# Mutating a nanobody against a Burkholderiales response regulator

The starting design was a 126-residue nanobody (VHH), modelled against one helix and the neighbouring strand of a response regulator transcription factor from Burkholderiales. Nothing was tested at the bench, so all structures and binding effects here are computed predictions.

Target sequence, possibly a single domain: MPPAYRIAVVESDDLMRQLIVQWLAEAGHTVTVAQPGTLAGLQVDLVIANVSSPRSAAPLVRRLKALQHVPLIVLSARLGRGQGTSAPLIGQLGAAAVLPKPFTHGELMQAVETAMG

Starting nanobody: QVQLVESGGGLVQAGGSLRLSCAASGRTSSIYIMGWFRQAPGKEREIVGAIFWITGSTYYADSVRGRVTISRDYAQNTVYLQMNSLKPEDTAVYYCAAISGGEVGPFKSPESYNYWGQGTQVTVSS

Backbone model:
Amino acid sequence: MPPAYRIAVVESDDLMRQLIVQWLAEAGHTVTVAQPGTLAGLQVDLVIANVSSPRSAAPLVRRLKALQHVPLIVLSARLGRGQGTSAPLIGQLGAAAVLPKPFTHGELMQAVETAMG
Amino acid sequence: QVQLVESGGGLVQAGGSLRLSCAASGRTSSIYIMGWFRQAPGKEREIVGAIFWITGSTYYADSVRGRVTISRDYAQNTVYLQMNSLKPEDTAVYYCAAISGGEVGPFKSPESYNYWGQGTQVTVSS
């Protein structure tokens, strides 16, 4: 059986959030809908968070520092598919992956598997 | 915040069919998963199946696979359980349940559901 993870999802767009949550729950994961300000109190194995731009990422980075050793997948509309991973963004955030919007069910599942190693 | 009302239960002959409905009302925009559970006398409540509200994906327990179908009317916030080829062992109280809000636990576990209907009796006679 594939492992089940505890995953926090930070996404303000209602439809995108519902899709992500339902896809992860269908895969057997436990999902908590969170805000950047509530991340520090959670016990999760992975954070998946929308970042609208690299410059607006600072509040997320601060909250993630309280979650030592929890990998991060960044969802971003600012990156094209030919730019699915950016070393400066990964380095700035400590992200395990960057997933450009729009993305498919399979792309999300692959990102989770990659981040969890 | 979310109210669930089941209907459609009753007495049916073995081999027959029955359709249950579950109407959801209240803050339905936060529903992630709707589930059907059943509980026979002296047994634990068990999942019959579930539907993922936005994606429409369905899950069916092995004991009912091939005999039930879950569908939804998204505009009416209603979920249906169509049961065919009914057997006496399907006799139980059937419950509609929902996972709504900020935490979505394992969908096969009744403990993950935070809203429940009152239940509707299904009795399958031989």

Numbering runs sequentially along each chain and follows no antibody scheme. CDR1 and CDR2 covered the target's helix. In CDR1, Ser29 made a backbone hydrogen bond to target Gln18, and Tyr32 lay against target Gln18, Val21 and Gln22. In CDR2, the backbones of Trp53, Ile54 and Thr55 all bonded to target Gln22. Ile54 also rested on target Gln18 and Gln22, Phe52 covered target Ala25 and Glu26, and Ser57 hydrogen-bonded to that glutamate.

CDR3 ran along the strand, with Gly102 and Val104 pairing backbone to backbone with target Val33 and Val31. The Val104 side chain reached target Val21 on the helix.

Every mutation below is in the nanobody. Each candidate was built from, and compared with, the best design up to that point, called the parent.

## F52W and V104S

Combining F52W with V104S greatly reduced predicted binding. No reliable pose emerged, so the new contacts are unknown. Tryptophan may have been too bulky over target Ala25 and Glu26, or serine too small and polar to cover target Val21 as valine had.

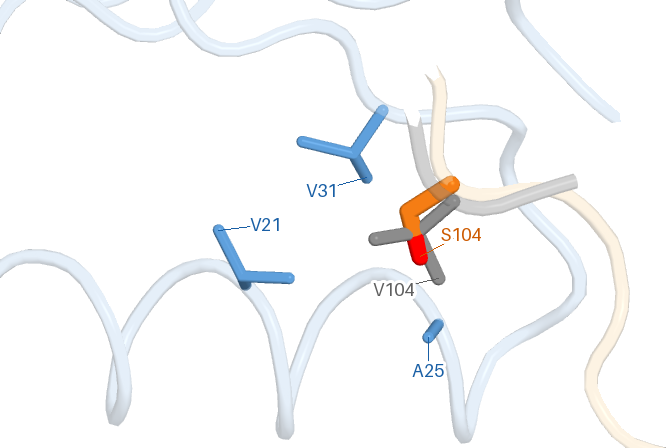
V104S near target Val21, Ala25 and Val31, with the old side chain gray, the new one orange and the target's residues blue. Throughout, dashed lines are the polar contacts of just the one model drawn; only those that persist from model to model count as bonds in the text.

## V104N

V104N alone made a much poorer predicted binder, again without a trustworthy pose. Valine had offered target Val21 a nonpolar surface while its backbone paired with target Val31. Asparagine is polar and less inclined to form strands, so it plausibly undermined both roles.

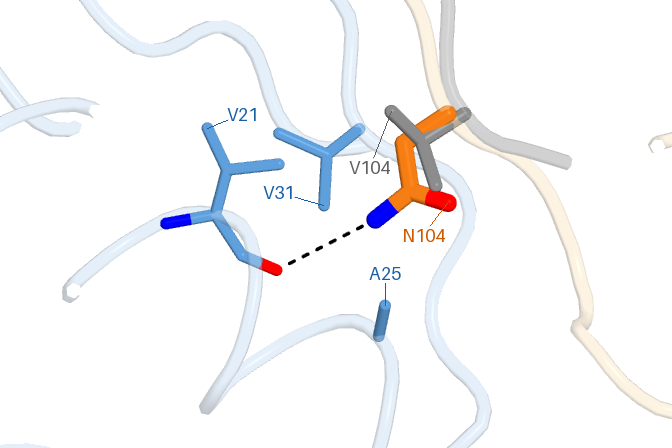
V104N beside target Val21, Ala25 and Val31.

## I31P and F52M

With I31P and F52M, predicted binding improved, and this candidate became the parent. Met52 lay against target Gln22 and Glu26, whereas phenylalanine had covered Ala25 and Glu26. A flexible side chain may fit better between those long polar residues.

Pro31 only grazed target Gln18 and Gln22, as isoleucine had, and binder Ser29 lost its bond to target Gln18. Proline might have helped by stiffening CDR1, but the two mutations cannot be credited separately.

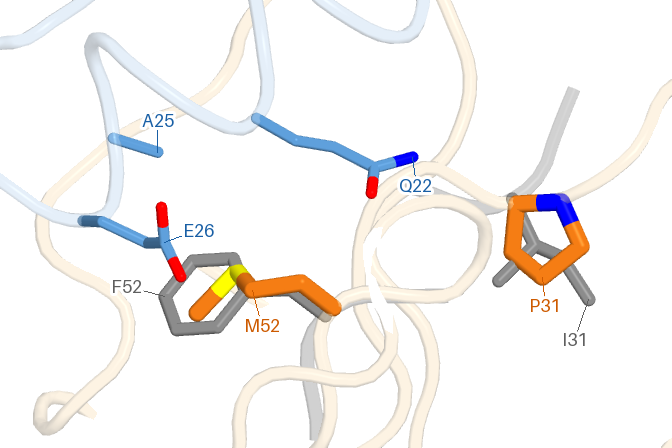
F52M and I31P, shown with target Gln22, Ala25 and Glu26.

## M52Y and I54H

Predicted binding fell sharply with M52Y and I54H, and the nanobody could not be placed with confidence. Both parent residues had rested on target Gln22, with Met52 also reaching Glu26 and Ile54 reaching Gln18. Two rigid, partly polar rings may have fitted poorly where aliphatic side chains had been.

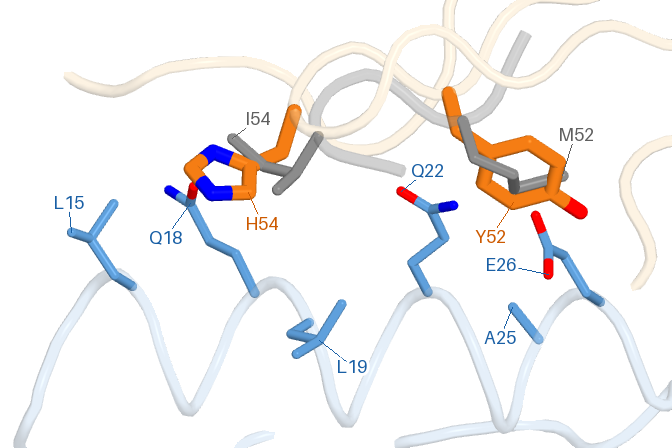
I54H and M52Y along target Leu15, Gln18, Leu19, Gln22, Ala25 and Glu26.

## Y32Q and G101L

The candidate carrying Y32Q and G101L was a far poorer predicted binder, with no dependable pose. Glutamine removed the ring that had covered target Gln18 and Val21. Gly101 had made no lasting target contact, though leucine there could have restricted the shape of CDR3.

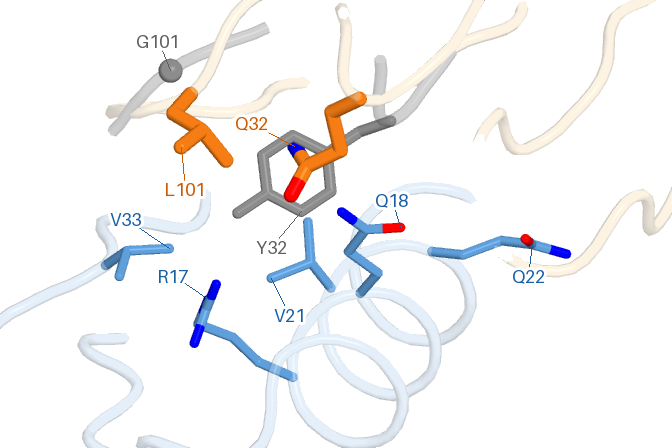
Y32Q and G101L with target Arg17, Gln18, Val21, Gln22 and Val33.

## E103N and F107L

E103N plus F107L reduced predicted binding by a wide margin and left the pose uncertain. Glu103 had both hydrogen-bonded to and leaned on target Thr32, which the shorter asparagine might struggle to do. Phe107 had only brushed target Ala25 and Glu26, and leucine offered even less reach.

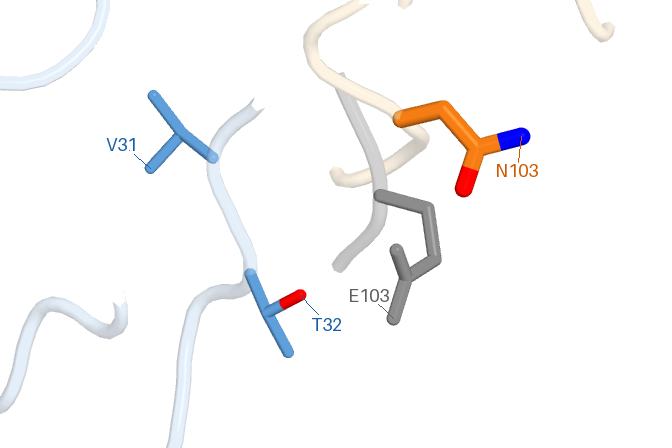
E103N near target Val31 and Thr32, with the variant laid onto the earlier design's pose.

## F107W

F107W gave a better predicted binder and was carried forward. Where phenylalanine had made only glancing contact, Trp107 settled against target Ala25 and hydrogen-bonded to its backbone. The larger ring and its NH donor are the likely reasons, since alanine's small side chain leaves the nearby backbone accessible. Binder Ser57 also gained packing against target Glu26, as did binder Pro106 against target Thr30.

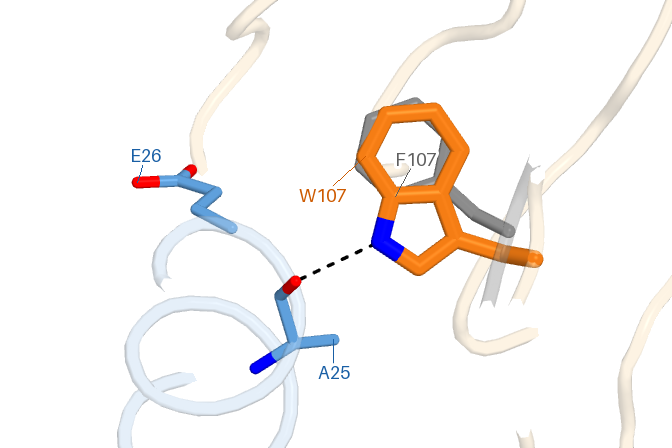
F107W next to target Ala25 and Glu26.

## W53E and I54M

Introducing W53E and I54M strongly reduced predicted binding, and no convincing pose was found. Both positions had made backbone bonds to target Gln22, and Ile54 by now covered target Gln18, Leu19 and Gln22. Losing the large ring and the branched side chain may have loosened CDR2, and the new charge may have been unwelcome near target Glu26.

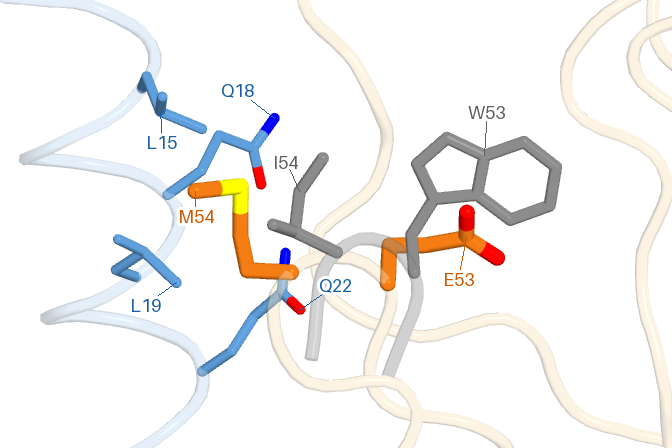
I54M and W53E with target Leu15, Gln18, Leu19 and Gln22, the variant laid onto the earlier design's pose.

## I54Y and P106Q

I54Y together with P106Q yielded a much poorer predicted binder. Tyr54 kept the backbone bond to target Gln22 and the contact with Leu19, but no longer packed against either Gln18 or Gln22. Gln106 replaced proline's packing on target Thr30 with a hydrogen bond.

Binder Glu103 picked up contact with target Thr30, but three other contacts went: binder Met52 against target Gln22, binder Trp107 against target Ala25, and the backbone pairing of binder Gly102 with target Val33. The fit seems to have loosened on both helix and strand.

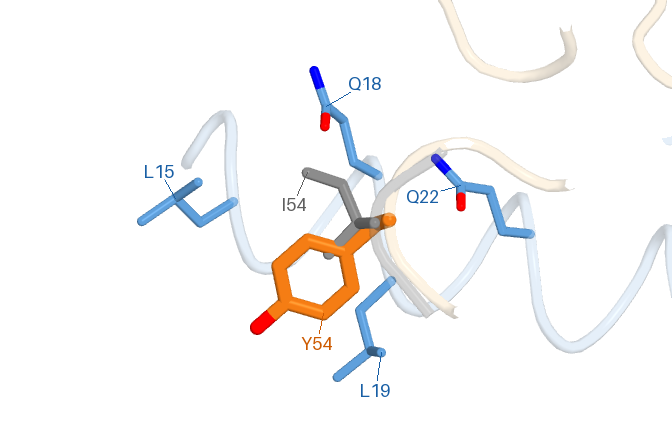
I54Y among target Leu15, Gln18, Leu19 and Gln22.

## V104L

Predicted binding was heavily reduced by V104L alone. Leu104 retained valine's contacts with target Val21 and Val31 and even added Ala25. Elsewhere, however, binder Ser30 lost a backbone bond to target Gln18, binder Ile54 came off target Leu19, and binder Pro106 came off target Thr30. Leucine branches farther from the backbone, and its shape may have nudged the whole nanobody out of place.

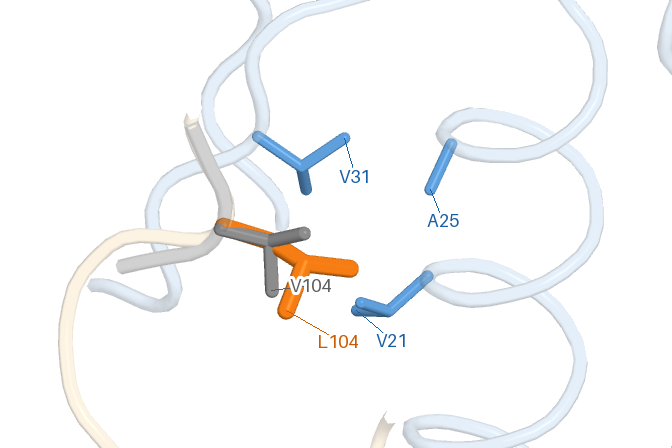
V104L facing target Val21, Ala25 and Val31.

## Y32W and I54L

Y32W and I54L produced a far poorer predicted binder whose pose was unresolved. Although both mutations were conservative, the parent residues shared target Gln18 and each bonded to Gln22 through its backbone. This part of the helix may have had little room for a wider ring or a shifted branch point.

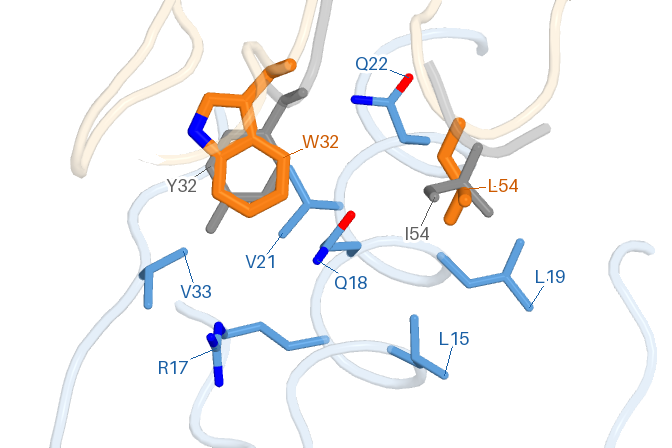
Y32W and I54L with target Leu15, Arg17, Gln18, Leu19, Val21, Gln22 and Val33.

## T55V and G102I

T55V and G102I improved predicted binding, making this the new parent. Swapping threonine's hydroxyl for a methyl cost a hydrogen bond to target Glu26, but Val55 kept the backbone bond to Gln22 and now nestled against Gln22 and Trp23. Binder Ser57 lost its packing against target Glu26 while still bonding to it.

Ile102 paired with target Val33 just as glycine had. Nonpolar contact at position 55 and a strand-favoring residue at 102 could each have helped, and neither was tried alone.

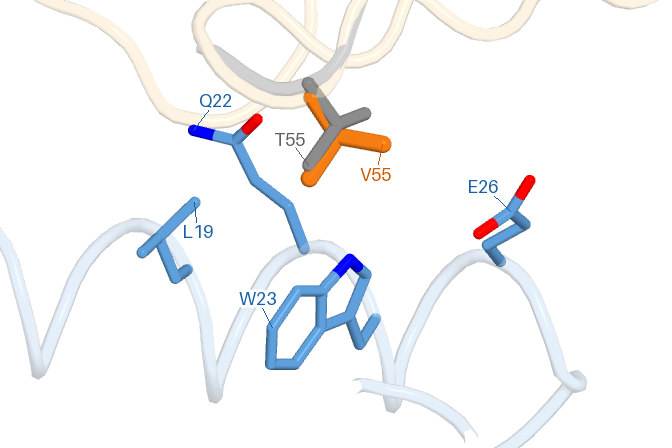
T55V beside target Leu19, Gln22, Trp23 and Glu26.

## M52L and G105T

With M52L and G105T, predicted binding dropped steeply. Leu52 still touched target Glu26 but had lost methionine's contact with Gln22. Thr105 pressed on target Thr30, which glycine had hardly reached, while binder Pro106 lost that same partner and binder Glu103 let go of target Thr32. The added side chain may have displaced its CDR3 neighbours, though leucine could share the blame.

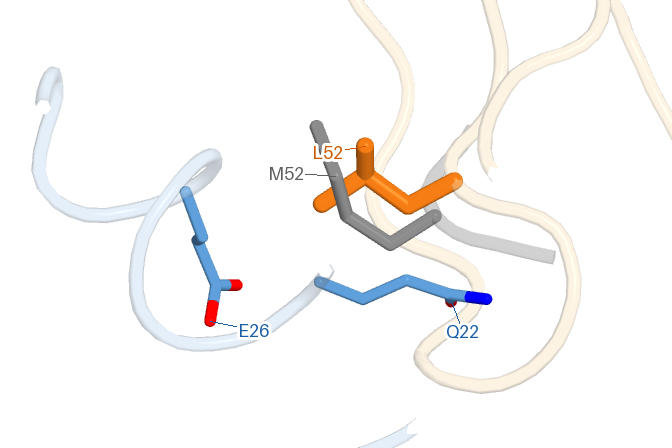
M52L with target Gln22 and Glu26.

## S30G and G101W

The S30G and G101W candidate was a much poorer predicted binder. Gly30 lost serine's backbone bond to target Gln18, and Trp101 found no lasting contact where glycine had skimmed target Val33. Binder Glu103 shifted from target Thr32 to Thr30, and binder Pro106 lost its contact there. A floppier CDR1 or a distorted CDR3 could account for the result.

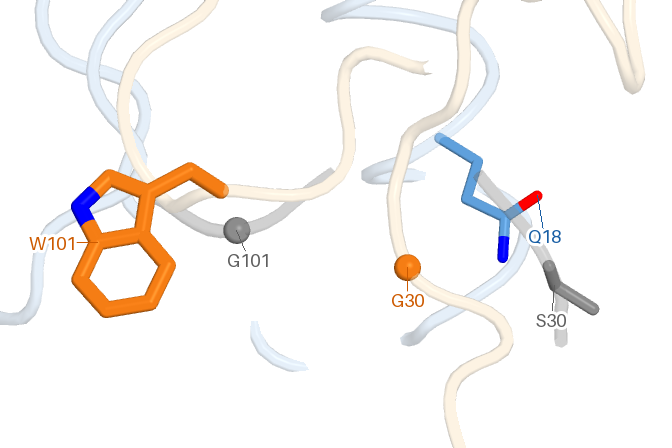
S30G and G101W with target Gln18, the old binder laid onto the new pose.

## V104I

V104I left predicted binding essentially unchanged, so the parent stayed. Ile104 preserved the contact with target Val21 and the backbone pairing with Val31. It added side-chain packing on Val31, and binder Ile102 gained some on target Val33, without evident benefit. Set against asparagine and leucine, this suggests that the site needs a nonpolar residue branched at the beta carbon.

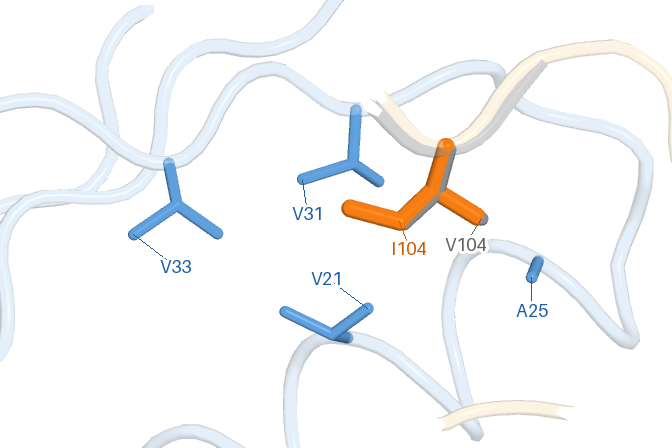
V104I with target Val21, Ala25, Val31 and Val33.

## S57G and V104S

S57G paired with V104S severely reduced predicted binding, leaving no credible pose. Glycine removed the hydroxyl available to target Glu26, and serine removed the nonpolar cover for target Val21. The loss fits the pattern at position 104, although serine was never tried there alone.

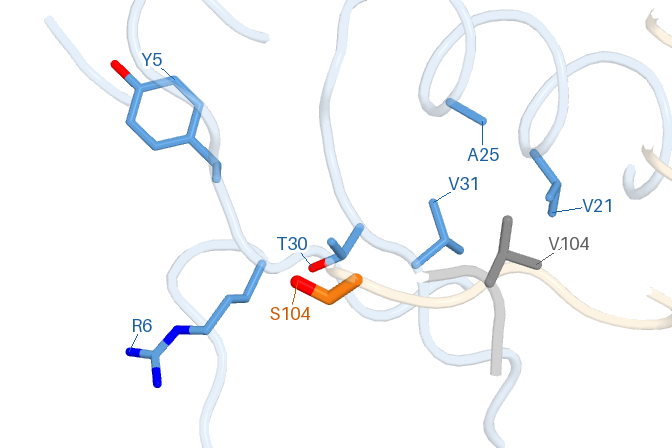
V104S near target Val21, Ala25, Thr30 and Val31, with the variant laid onto the earlier design's pose.

## W53S and S57Y

Predicted binding was far lower with W53S and S57Y. Ser53 lost the backbone bond to target Gln22, and Tyr57 leaned on Gln22 instead of bonding to Glu26. Binder Ile54 gained contact with target Leu15, but binder Glu103 and Pro106 lost target Thr32 and Thr30, respectively. The changes in CDR2 appear to have carried across to the strand.

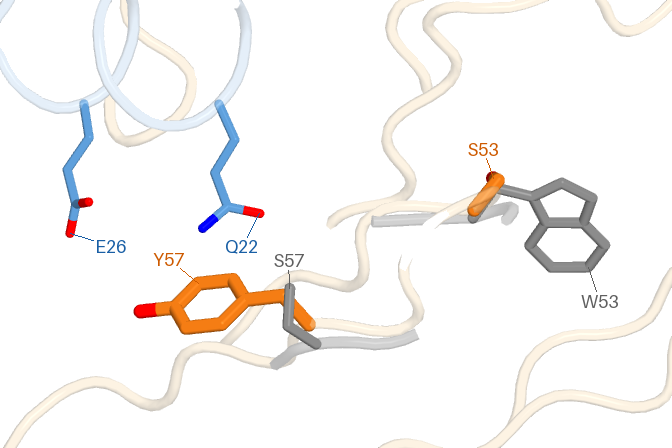
S57Y and W53S with target Gln22 and Glu26, the old binder laid onto the new pose.

## W53F and S57P

W53F and S57P made a much poorer predicted binder. Phe53 maintained the backbone bond to target Gln22, whereas Pro57, with no hydrogen to donate, lost the bond to Glu26. That makes position 57 the more obvious suspect, but proline could also have strained the loop, and a cost from the smaller ring cannot be excluded.

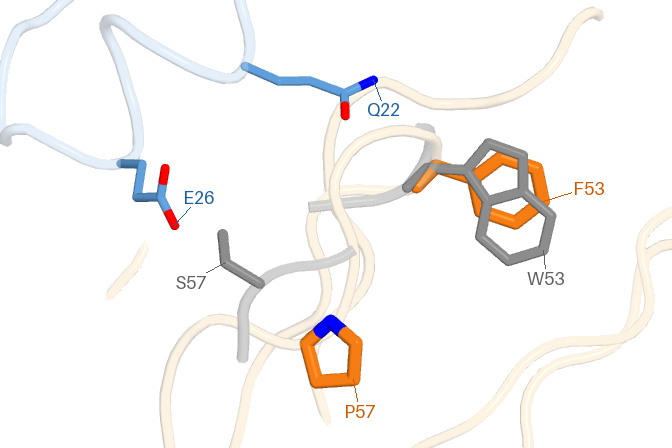
W53F and S57P near target Gln22 and Glu26.

## The resulting design

The best design carried I31P, F52M, T55V, G102I and F107W. It was a far better predicted binder than the start, and its interface was modelled with confidence.

Final nanobody: QVQLVESGGGLVQAGGSLRLSCAASGRTSSPYIMGWFRQAPGKEREIVGAIMWIVGSTYYADSVRGRVTISRDYAQNTVYLQMNSLKPEDTAVYYCAAISGIEVGPWKSPESYNYWGQGTQVTVSS

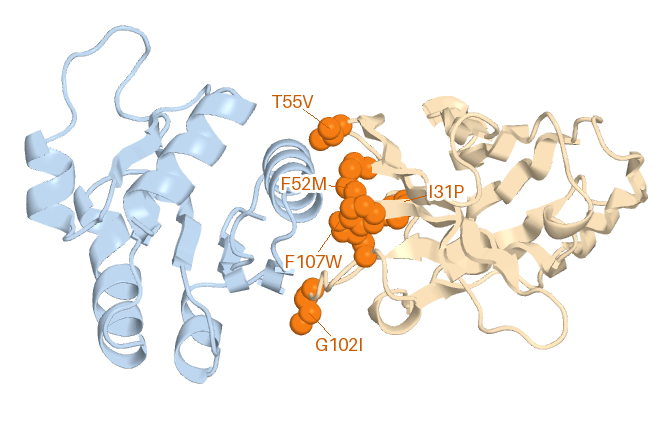
The whole final complex, with the target pale blue, the binder pale orange and side chains that differ from the start as orange spheres.

## What this target wants from a binder

On the helix, the predictions favor surrounding target Gln22 with backbone hydrogen bonds from binder positions 32, 53, 54 and 55. The preferred side chains were Tyr32 over target Gln18 and Val21, flexible Met52 between target Gln22 and Glu26, and branched Ile54 and Val55 reaching target Leu19 and Trp23. A small donor, Ser57, suited target Glu26, and Trp107 both covered target Ala25 and bonded to its backbone.

On the strand, they favor backbone pairing from binder positions 102 and 104 to target Val33 and Val31, supported by Glu103 on target Thr32 and Pro106 on target Thr30. Position 104 had the clearest requirement: valine or isoleucine against target Val21.

The predictions argue against polar residues or leucine at 104. They also discourage replacing binder Tyr32, Trp53, Ile54 or Ser57, or adding bulk at Gly101 or Gly105, though that evidence comes entirely from paired mutations. An extra local contact was a poor trade when contacts elsewhere were lost, so the models favor keeping the helix and strand engaged together.